# Reading a nanobody interface, mutation by mutation

The starting design is a 122-residue nanobody set against a bacterial phosphonoacetate hydrolase, possibly just one domain of it.

Target sequence: MTDDVTKDSNGNILADGDSVTLIKDLKVKGSGGVTLKRGTLVKNIRLTGDTDEIEANVDKVRGLVLRTEFVKKA

Starting nanobody: EVQLQASGGGFVQPGGSLRLSCAASGATSEIDAMGWFRQAPGKEREFVSAITARPPPKHYYADSVKGRFTISRDNSKNTVYLQMNSLRAEDTATYYCAWKSKSPEDVSHIYWGQGTQVTVSS

Backbone model:
């Protein structure tokens, strides 16, 4: 299969506007050492052309790029 | 600090072509990828195209522009180009050059520069 499709950590298809939750704590450099906690709901994701990642805004921080292996579709 | 300077926008008729340029300066060693997003009035910003910094570079395109747009990079000038061919009215938008940071942690960031207007209309 050669589909260029963005999928969450469980293989579920992700699209623009979907919501996901984090499956682990994620460290964010450059935001004072902030950690995004496992279970955090991330709304309105945006695809970036790279199927291994998504972009989203989380708590006033814009432009965060999350790897799809660390999220599951909500 | 990375600074982006975008240029090359303008007015063109359907079927025409434009070439956008984006020059990066400053802390360019922090760049993992550069590319383009666009935003039409009343719509959310959407991904258009990107090229990664590490050799060999990877090229990415949104489905809506594949086959019509080509992204390239001039390493000697830290400049990225977007050749836009076969333009359609739905390509009308403000185009934003963007860069993605390298990250030694779990999360990286996308930063957007100033926009340049592209208008495709008869």
């Amino acid at each position: 299969m050669t589909d260029d499709v963005t999928k969450d950590s469980n293989g579920n298809i992700l699209a623009d506007g979907d919501s996901v939750t984090l499956i682990k704590d994620l460290k964010v450099k450059g935001s004072g050492g902030v950690t995004l906690k496992r279970g955090t709901l991330v709304k309105n994701i945006r695809l970036t052309g790279d199927t291994d990642e998504i972009e989203a805004n989380v708590d006033k921080v814009r432009g965060l790029v999350l790897r799809t292996e660390f999220v599951k579709k909500a | 600090e990375v600074q982006l300077q975008a240029s090359g926008g303008g007015f063109v008729q359907p079927g025409g072509s434009l070439r956008l340029s984006c020059a990066a300066s400053g802390a360019t060693s922090e760049i993992d990828a550069m590319g383009w997003f666009r935003q039409a009035p009343g719509k959310e910003r959407e991904f258009v195209s990107a090229i990664t910094a590490r050799p060999p570079p990877k090229h990415y395109y949104a489905d809506s522009v594949k086959g019509r747009f080509t992204i390239s990079r001039d390493n000697s000038k830290n400049t990225v180009y977007l050749q836009m061919n076969s333009l359609r009215a739905e390509d009308t938008a403000t185009y934003y050059c963007a860069w993605k940071s390298k990250s030694p942690e779990d999360v990286s960031h996308i930063y957007w520069g100033q926009g340049t207007q592209v208008t495709v209309s008869s």

Residues are numbered sequentially along each chain, not by an antibody scheme. All structures and binding outcomes here are computed predictions, and none comes from an experiment.

The nanobody's CDR3 loop lies along target residues Lys24 to Lys29 and Gly63 to Leu66, making backbone hydrogen bonds to both stretches. Framework residues Glu44, Phe47 and Tyr60 meet the target between Asn44 and Asp50. Each candidate is built on the best design so far, called the baseline, and compared with it.

## 1. Positions 104, 106, 108 and 110

This candidate changes proline 104 to leucine, aspartate 106 to valine, serine 108 to aspartate and isoleucine 110 to valine. The original residues contact target Lys29, Lys24/Leu26/Lys27, Val65 and Glu55/Gly63/Val65, respectively. Which binds more strongly, candidate or baseline?

Result: The baseline, by a wide predicted margin. The candidate cannot be placed reliably on the target, and no single mutation can be blamed.

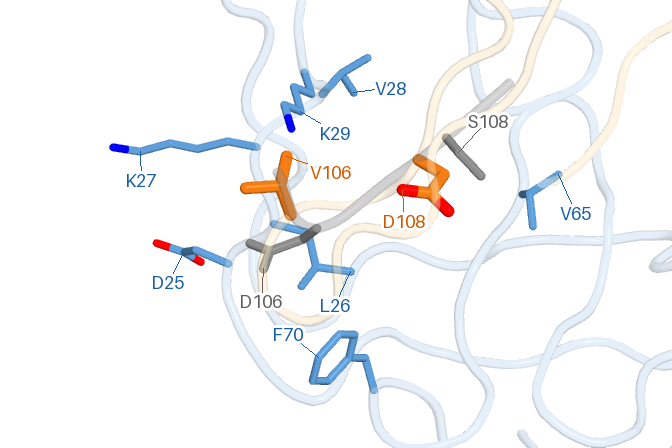
Aspartate 106 to valine and serine 108 to aspartate near target Lys27 and Val65, with old side chains gray, new ones orange and target residues blue. Only one of the repeated predictions is pictured each time, with dashes for its possible hydrogen bonds; the text counts only contacts that most of the models share.

## 2. Position 105

Binder Glu105 rests against target Lys27 and Lys29. What happens to binding on changing glutamate 105 to glutamine?

Result: Predicted binding deteriorates sharply, and no dependable pose emerges. Glutamine is similar in size but neutral, which suggests that charge matters beside these lysines.

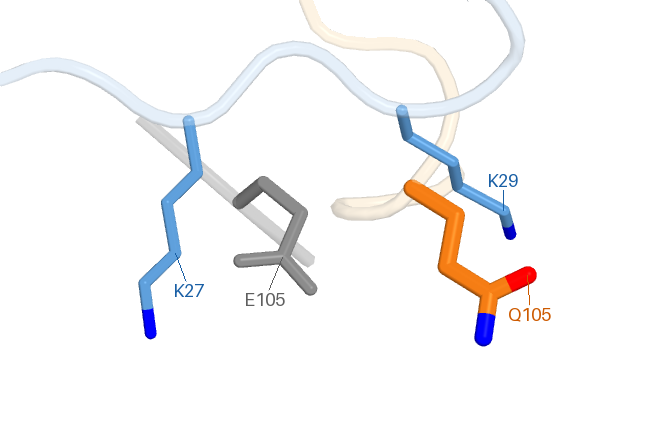
Glutamate 105 to glutamine, overlaid on the earlier pose beside target Lys27 and Lys29.

## 3. Position 104

Binder Pro104 touches target Lys29. The claim is that changing proline 104 to glutamate makes a better binder. Do you agree?

Result: Agree, it is predicted to bind better. Glu104 keeps the contact and adds a salt bridge to Lys29, probably outweighing a few contacts lost by binder residues 105 to 107. This becomes the baseline.

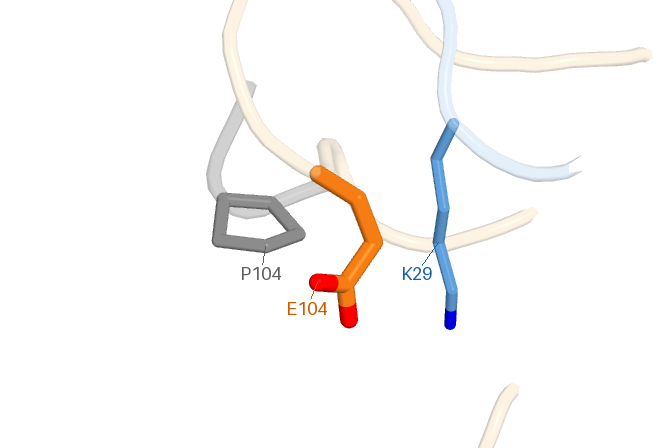
Proline 104 to glutamate beside target Lys29.

## 4. Position 108

Binder Ser108 makes a backbone hydrogen bond with target Val65. Is binding enhanced by changing serine 108 to threonine?

Result: Yes, the prediction improves. Thr108 keeps the bond and also nestles against Val65, plausibly through its extra methyl group. Binder Glu30, Ser101 and Lys102 gain contacts with target Lys29 while Glu104 loses its packing there, so the benefit may be partly indirect. The mutation is carried forward.

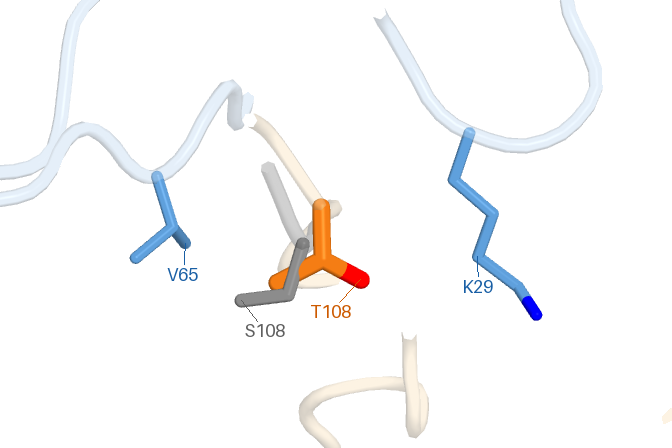
Serine 108 to threonine with target Val65 and Lys29.

## 5. Positions 101, 106, 109 and 110

The mutations are serine 101 to aspartate, aspartate 106 to threonine, histidine 109 to leucine and isoleucine 110 to tyrosine. The original residues meet target Lys29, Lys24/Leu26/Lys27, Leu64 and Glu55/Gly63/Val65, respectively. Does candidate or baseline rank higher?

Result: The baseline is predicted to bind far more strongly. The candidate finds no convincing pose, so contacts cannot show which mutation is responsible.

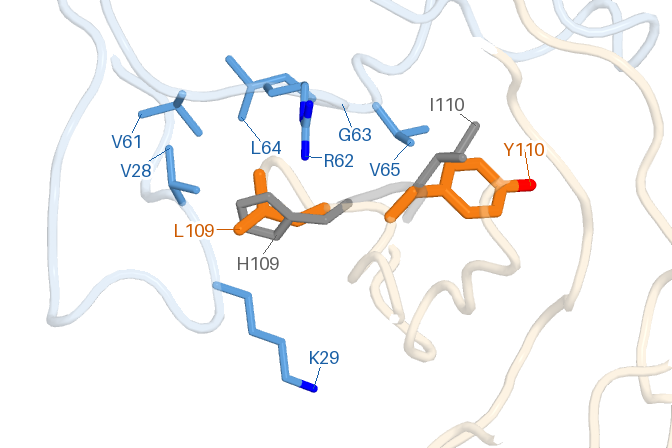
Histidine 109 to leucine and isoleucine 110 to tyrosine near target Gly63, Leu64 and Val65.

## 6. Position 106

Binder Asp106 forms a salt bridge with target Lys24, touches Leu26 and hydrogen-bonds to the Lys27 backbone. How does binding respond to changing aspartate 106 to asparagine?

Result: Predicted binding falls steeply. Asn106 only grazes Lys27. In this loop arrangement, the carboxylate appears to secure a whole cluster of contacts that the neutral amide does not hold.

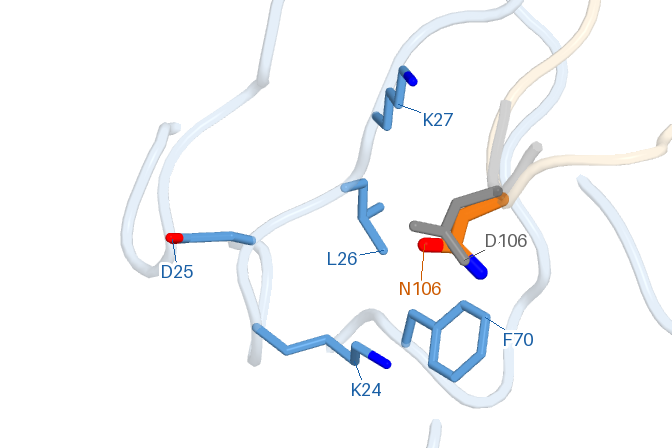
Aspartate 106 to asparagine near target Lys24, Leu26 and Lys27.

## 7. Position 103

Binder Ser103 lies against target Lys29. Would you agree that changing serine 103 to threonine gives a better binder?

Result: Disagree, it is predicted to bind worse. Thr103 makes no consistent contact with the target, perhaps because its branched side chain shifts the loop.

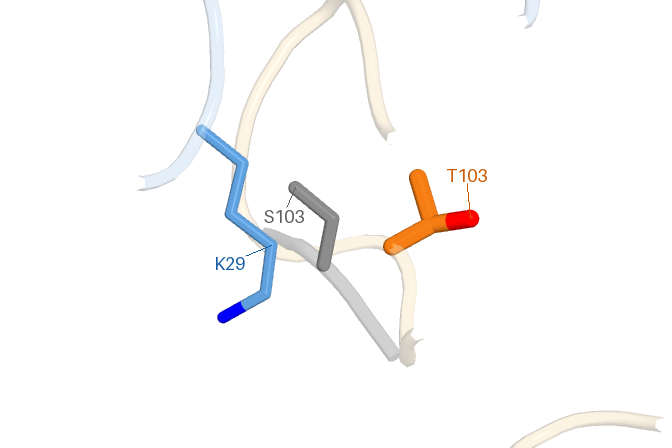
Serine 103 to threonine near target Lys29.

## 8. Position 109

Binder His109 contacts target Leu64. Does changing histidine 109 to tyrosine enhance binding?

Result: No, predicted binding is essentially unaltered. The larger ring reaches Val28 and Lys29 as well as Leu64, but the extra contact brings no clear gain. The baseline keeps histidine.

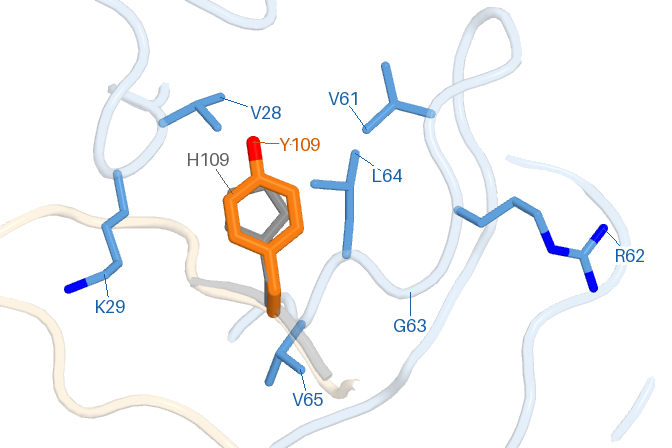
Histidine 109 to tyrosine beside target Val28, Lys29 and Leu64.

## 9. Position 30

Binder Glu30, in CDR1, forms a salt bridge with target Lys29. After changing glutamate 30 to aspartate, which design binds more strongly?

Result: Neither, as they look equivalent in the prediction. Binder Ser101 and Ser103 lose touch with Lys29, but the shorter acid keeps the salt bridge, so either length seems to serve. The baseline stands.

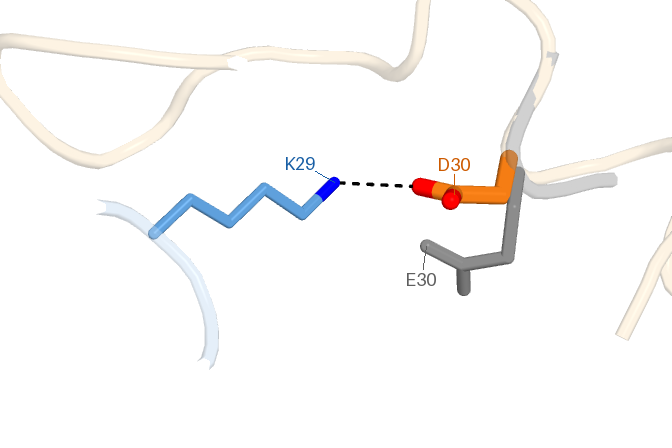
Glutamate 30 to aspartate beside target Lys29.

## 10. Positions 100, 105, 107 and 108

This candidate changes lysine 100 to valine, glutamate 105 to tyrosine, valine 107 to alanine and threonine 108 to arginine. Binder Lys100 pairs with target Glu53, and Glu105 lies along Lys27 to Lys29. Binder Val107 sits among target Leu26, Val28, Leu64 and Leu66, while Thr108 meets Val65. What happens to binding?

Result: It is expected to weaken greatly. Arg108 takes over the salt bridge to Glu53, but Val100 only brushes Val65 and Tyr105 loses Val28. Ala107 retains just Val28 and Leu64, without valine's backbone bonds to Lys27 and Lys29. Poorer hydrophobic filling may contribute, though the mutations cannot be separated.

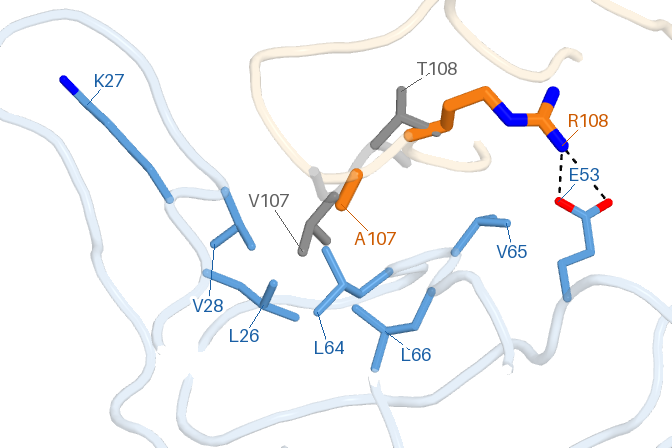
Valine 107 to alanine and threonine 108 to arginine near target Leu26, Val28, Glu53 and Leu64.

## 11. Position 105

Binder Glu105 now touches target Lys27, Val28 and Lys29. The claim is that changing glutamate 105 to glutamine improves this newer baseline. Agree or disagree?

Result: Disagree, predicted binding is far worse. Gln105 still touches both lysines but loses Val28, and the salt bridge from binder Glu30 to target Lys29 disappears. The charge may help organize this version of the loop.

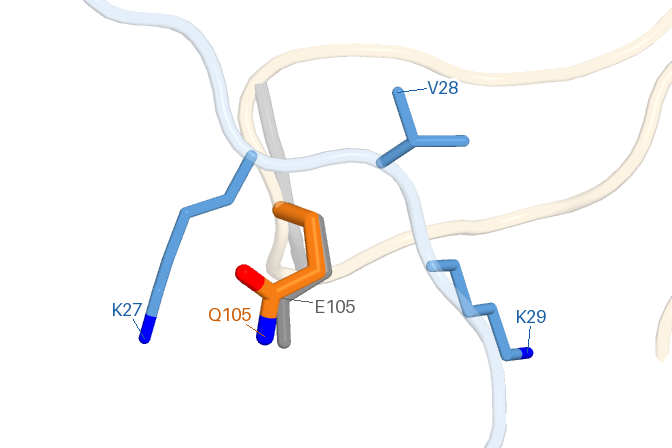
Glutamate 105 to glutamine beside target Lys27, Val28 and Lys29.

## 12. Positions 103, 105, 108 and 109

The mutations are serine 103 to glutamate, glutamate 105 to asparagine, threonine 108 to serine and histidine 109 to tyrosine. The outgoing residues touch target Lys29, Lys27/Val28/Lys29, Val65 and Leu64, respectively. Is binding enhanced?

Result: Yes, it is predicted to be stronger, and all four mutations enter the baseline. Glu103 forms a salt bridge with target Arg67. Tyr109 covers Val28, Lys29, Val61 and Leu64 and hydrogen-bonds to the Lys29 backbone. Ser108 keeps the backbone bond to Val65, while Asn105 only skims Leu26 and Lys27.

The loop seems to have resettled, which could explain why it now tolerates a neutral residue at 105. Tyrosine alone made no clear difference earlier, so the credit belongs to the combination.

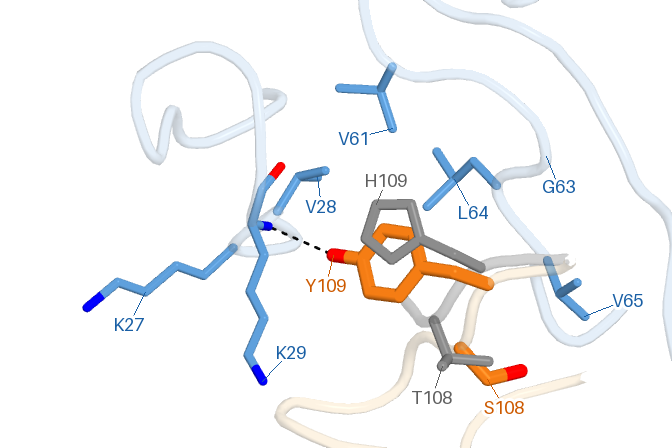
Histidine 109 to tyrosine and threonine 108 to serine near target Val28, Lys29, Val61, Leu64 and Val65.

## 13. Positions 103, 108, 109 and 110

This candidate changes glutamate 103 to leucine, serine 108 to arginine, tyrosine 109 to tryptophan and isoleucine 110 to valine. The original residues engage target Arg67, Val65, the patch around Leu64, and Glu55/Gly63/Val65, respectively. Which is stronger, candidate or baseline?

Result: The prediction heavily favors the baseline, and the candidate has no trustworthy pose. Leucine cannot form the salt bridge to Arg67, but any of the mutations could be at fault.

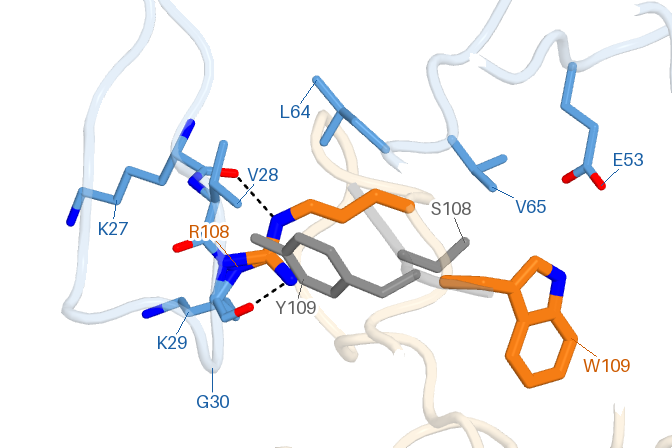
Tyrosine 109 to tryptophan and serine 108 to arginine near target Lys29, Glu53, Leu64 and Val65.

## 14. Position 109

Binder Tyr109 spans target Val28, Lys29, Val61 and Leu64. What happens on changing tyrosine 109 to glycine?

Result: Predicted binding drops severely. Gly109 makes only faint contact with Gly63 and Val65. Removing the side chain probably uncovers the hydrophobic patch and loosens the loop.

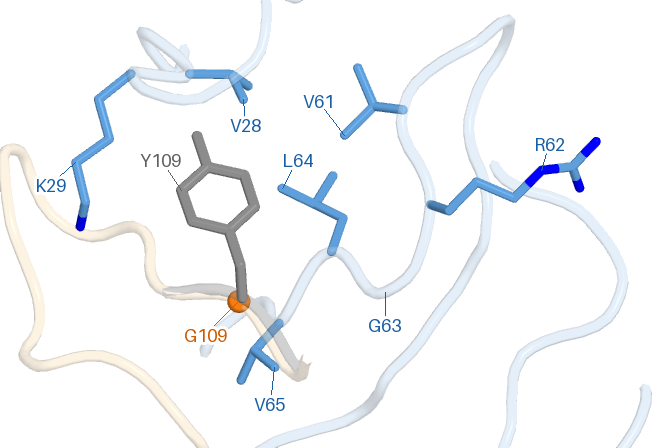
Tyrosine 109 to glycine near target Val28, Lys29, Val61 and Leu64.

## 15. Position 106

Binder Asp106 now pairs with target Lys24 and touches Phe70. Do you agree that changing aspartate 106 to serine makes a better binder?

Result: Disagree, the two are predicted to be about equal, and aspartate stays. Ser106 keeps the Phe70 contact without the salt bridge. Asp106 had already lost its bonds to target Lys27 in this baseline, which may be why replacing it costs less than it did with asparagine.

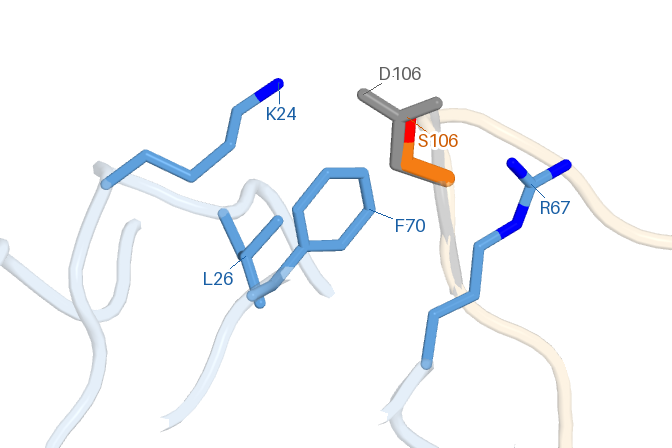
Aspartate 106 to serine near target Lys24 and Phe70.

## 16. Position 109

Besides covering the patch around target Leu64, binder Tyr109 hydrogen-bonds to the target's Lys29 backbone. Is binding enhanced by changing tyrosine 109 to isoleucine?

Result: No, predicted binding is greatly diminished. Ile109 contacts only Leu64. Hydrophobicity alone seems insufficient in this baseline, since isoleucine lacks both the ring's reach and its hydroxyl.

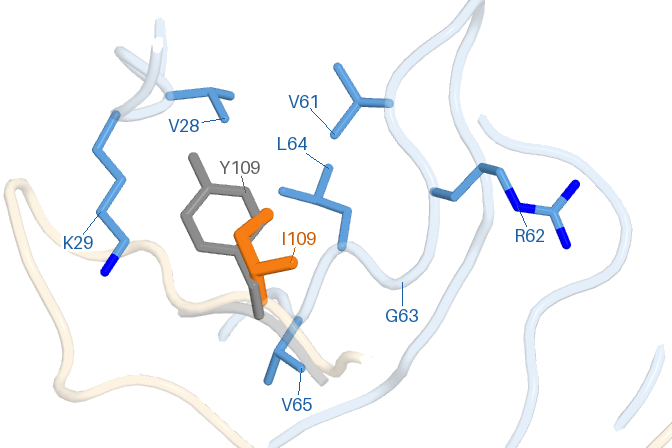
Tyrosine 109 to isoleucine near target Val28, Lys29, Val61 and Leu64.

## The final design

Candidate 12 is the best overall, with a confidently modelled interface and far better predicted binding than the start. It differs from the start at Glu103, Glu104, Asn105 and Tyr109.

Final nanobody: EVQLQASGGGFVQPGGSLRLSCAASGATSEIDAMGWFRQAPGKEREFVSAITARPPPKHYYADSVKGRFTISRDNSKNTVYLQMNSLRAEDTATYYCAWKSKEENDVSYIYWGQGTQVTVSS

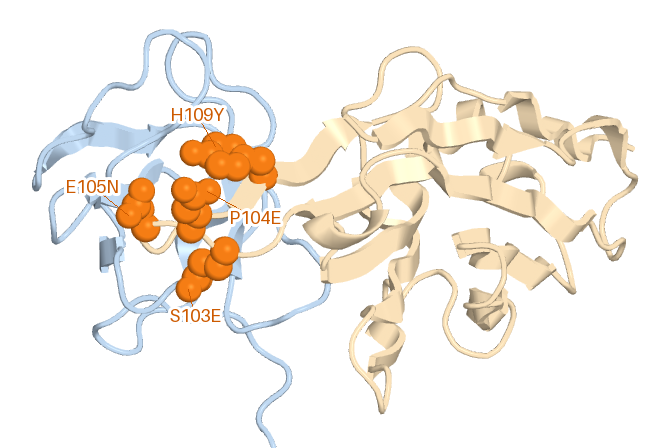
The final complex, with the target pale blue, the binder pale orange and side chains that differ from the start as orange spheres.

## What this target wants

The predictions favor acidic CDR3 residues facing the target's basic side chains, with binder Glu104 at Lys29 and, as part of a combination, Glu103 at Arg67. Binder Lys100 and Arg45 answer the target's Glu53 and Glu55, though neither is tested alone.

Between these charges, binder Val107 covers target Leu26 and Leu64, while Tyr109 spans Val28 to Leu64 and bonds to the Lys29 backbone. A small serine or threonine at binder position 108 and Ile110 make backbone bonds to target Val65 and Gly63. Framework Phe47, Tyr60 and Trp112 extend the contact surface.

The predictions argue against glycine or isoleucine at 109, and against threonine in place of serine at 103. Removing the acid at 105 or 106 is also risky: each is very costly to neutralize in the earlier loop, although the final arrangement tolerates Asn105 and Ser106.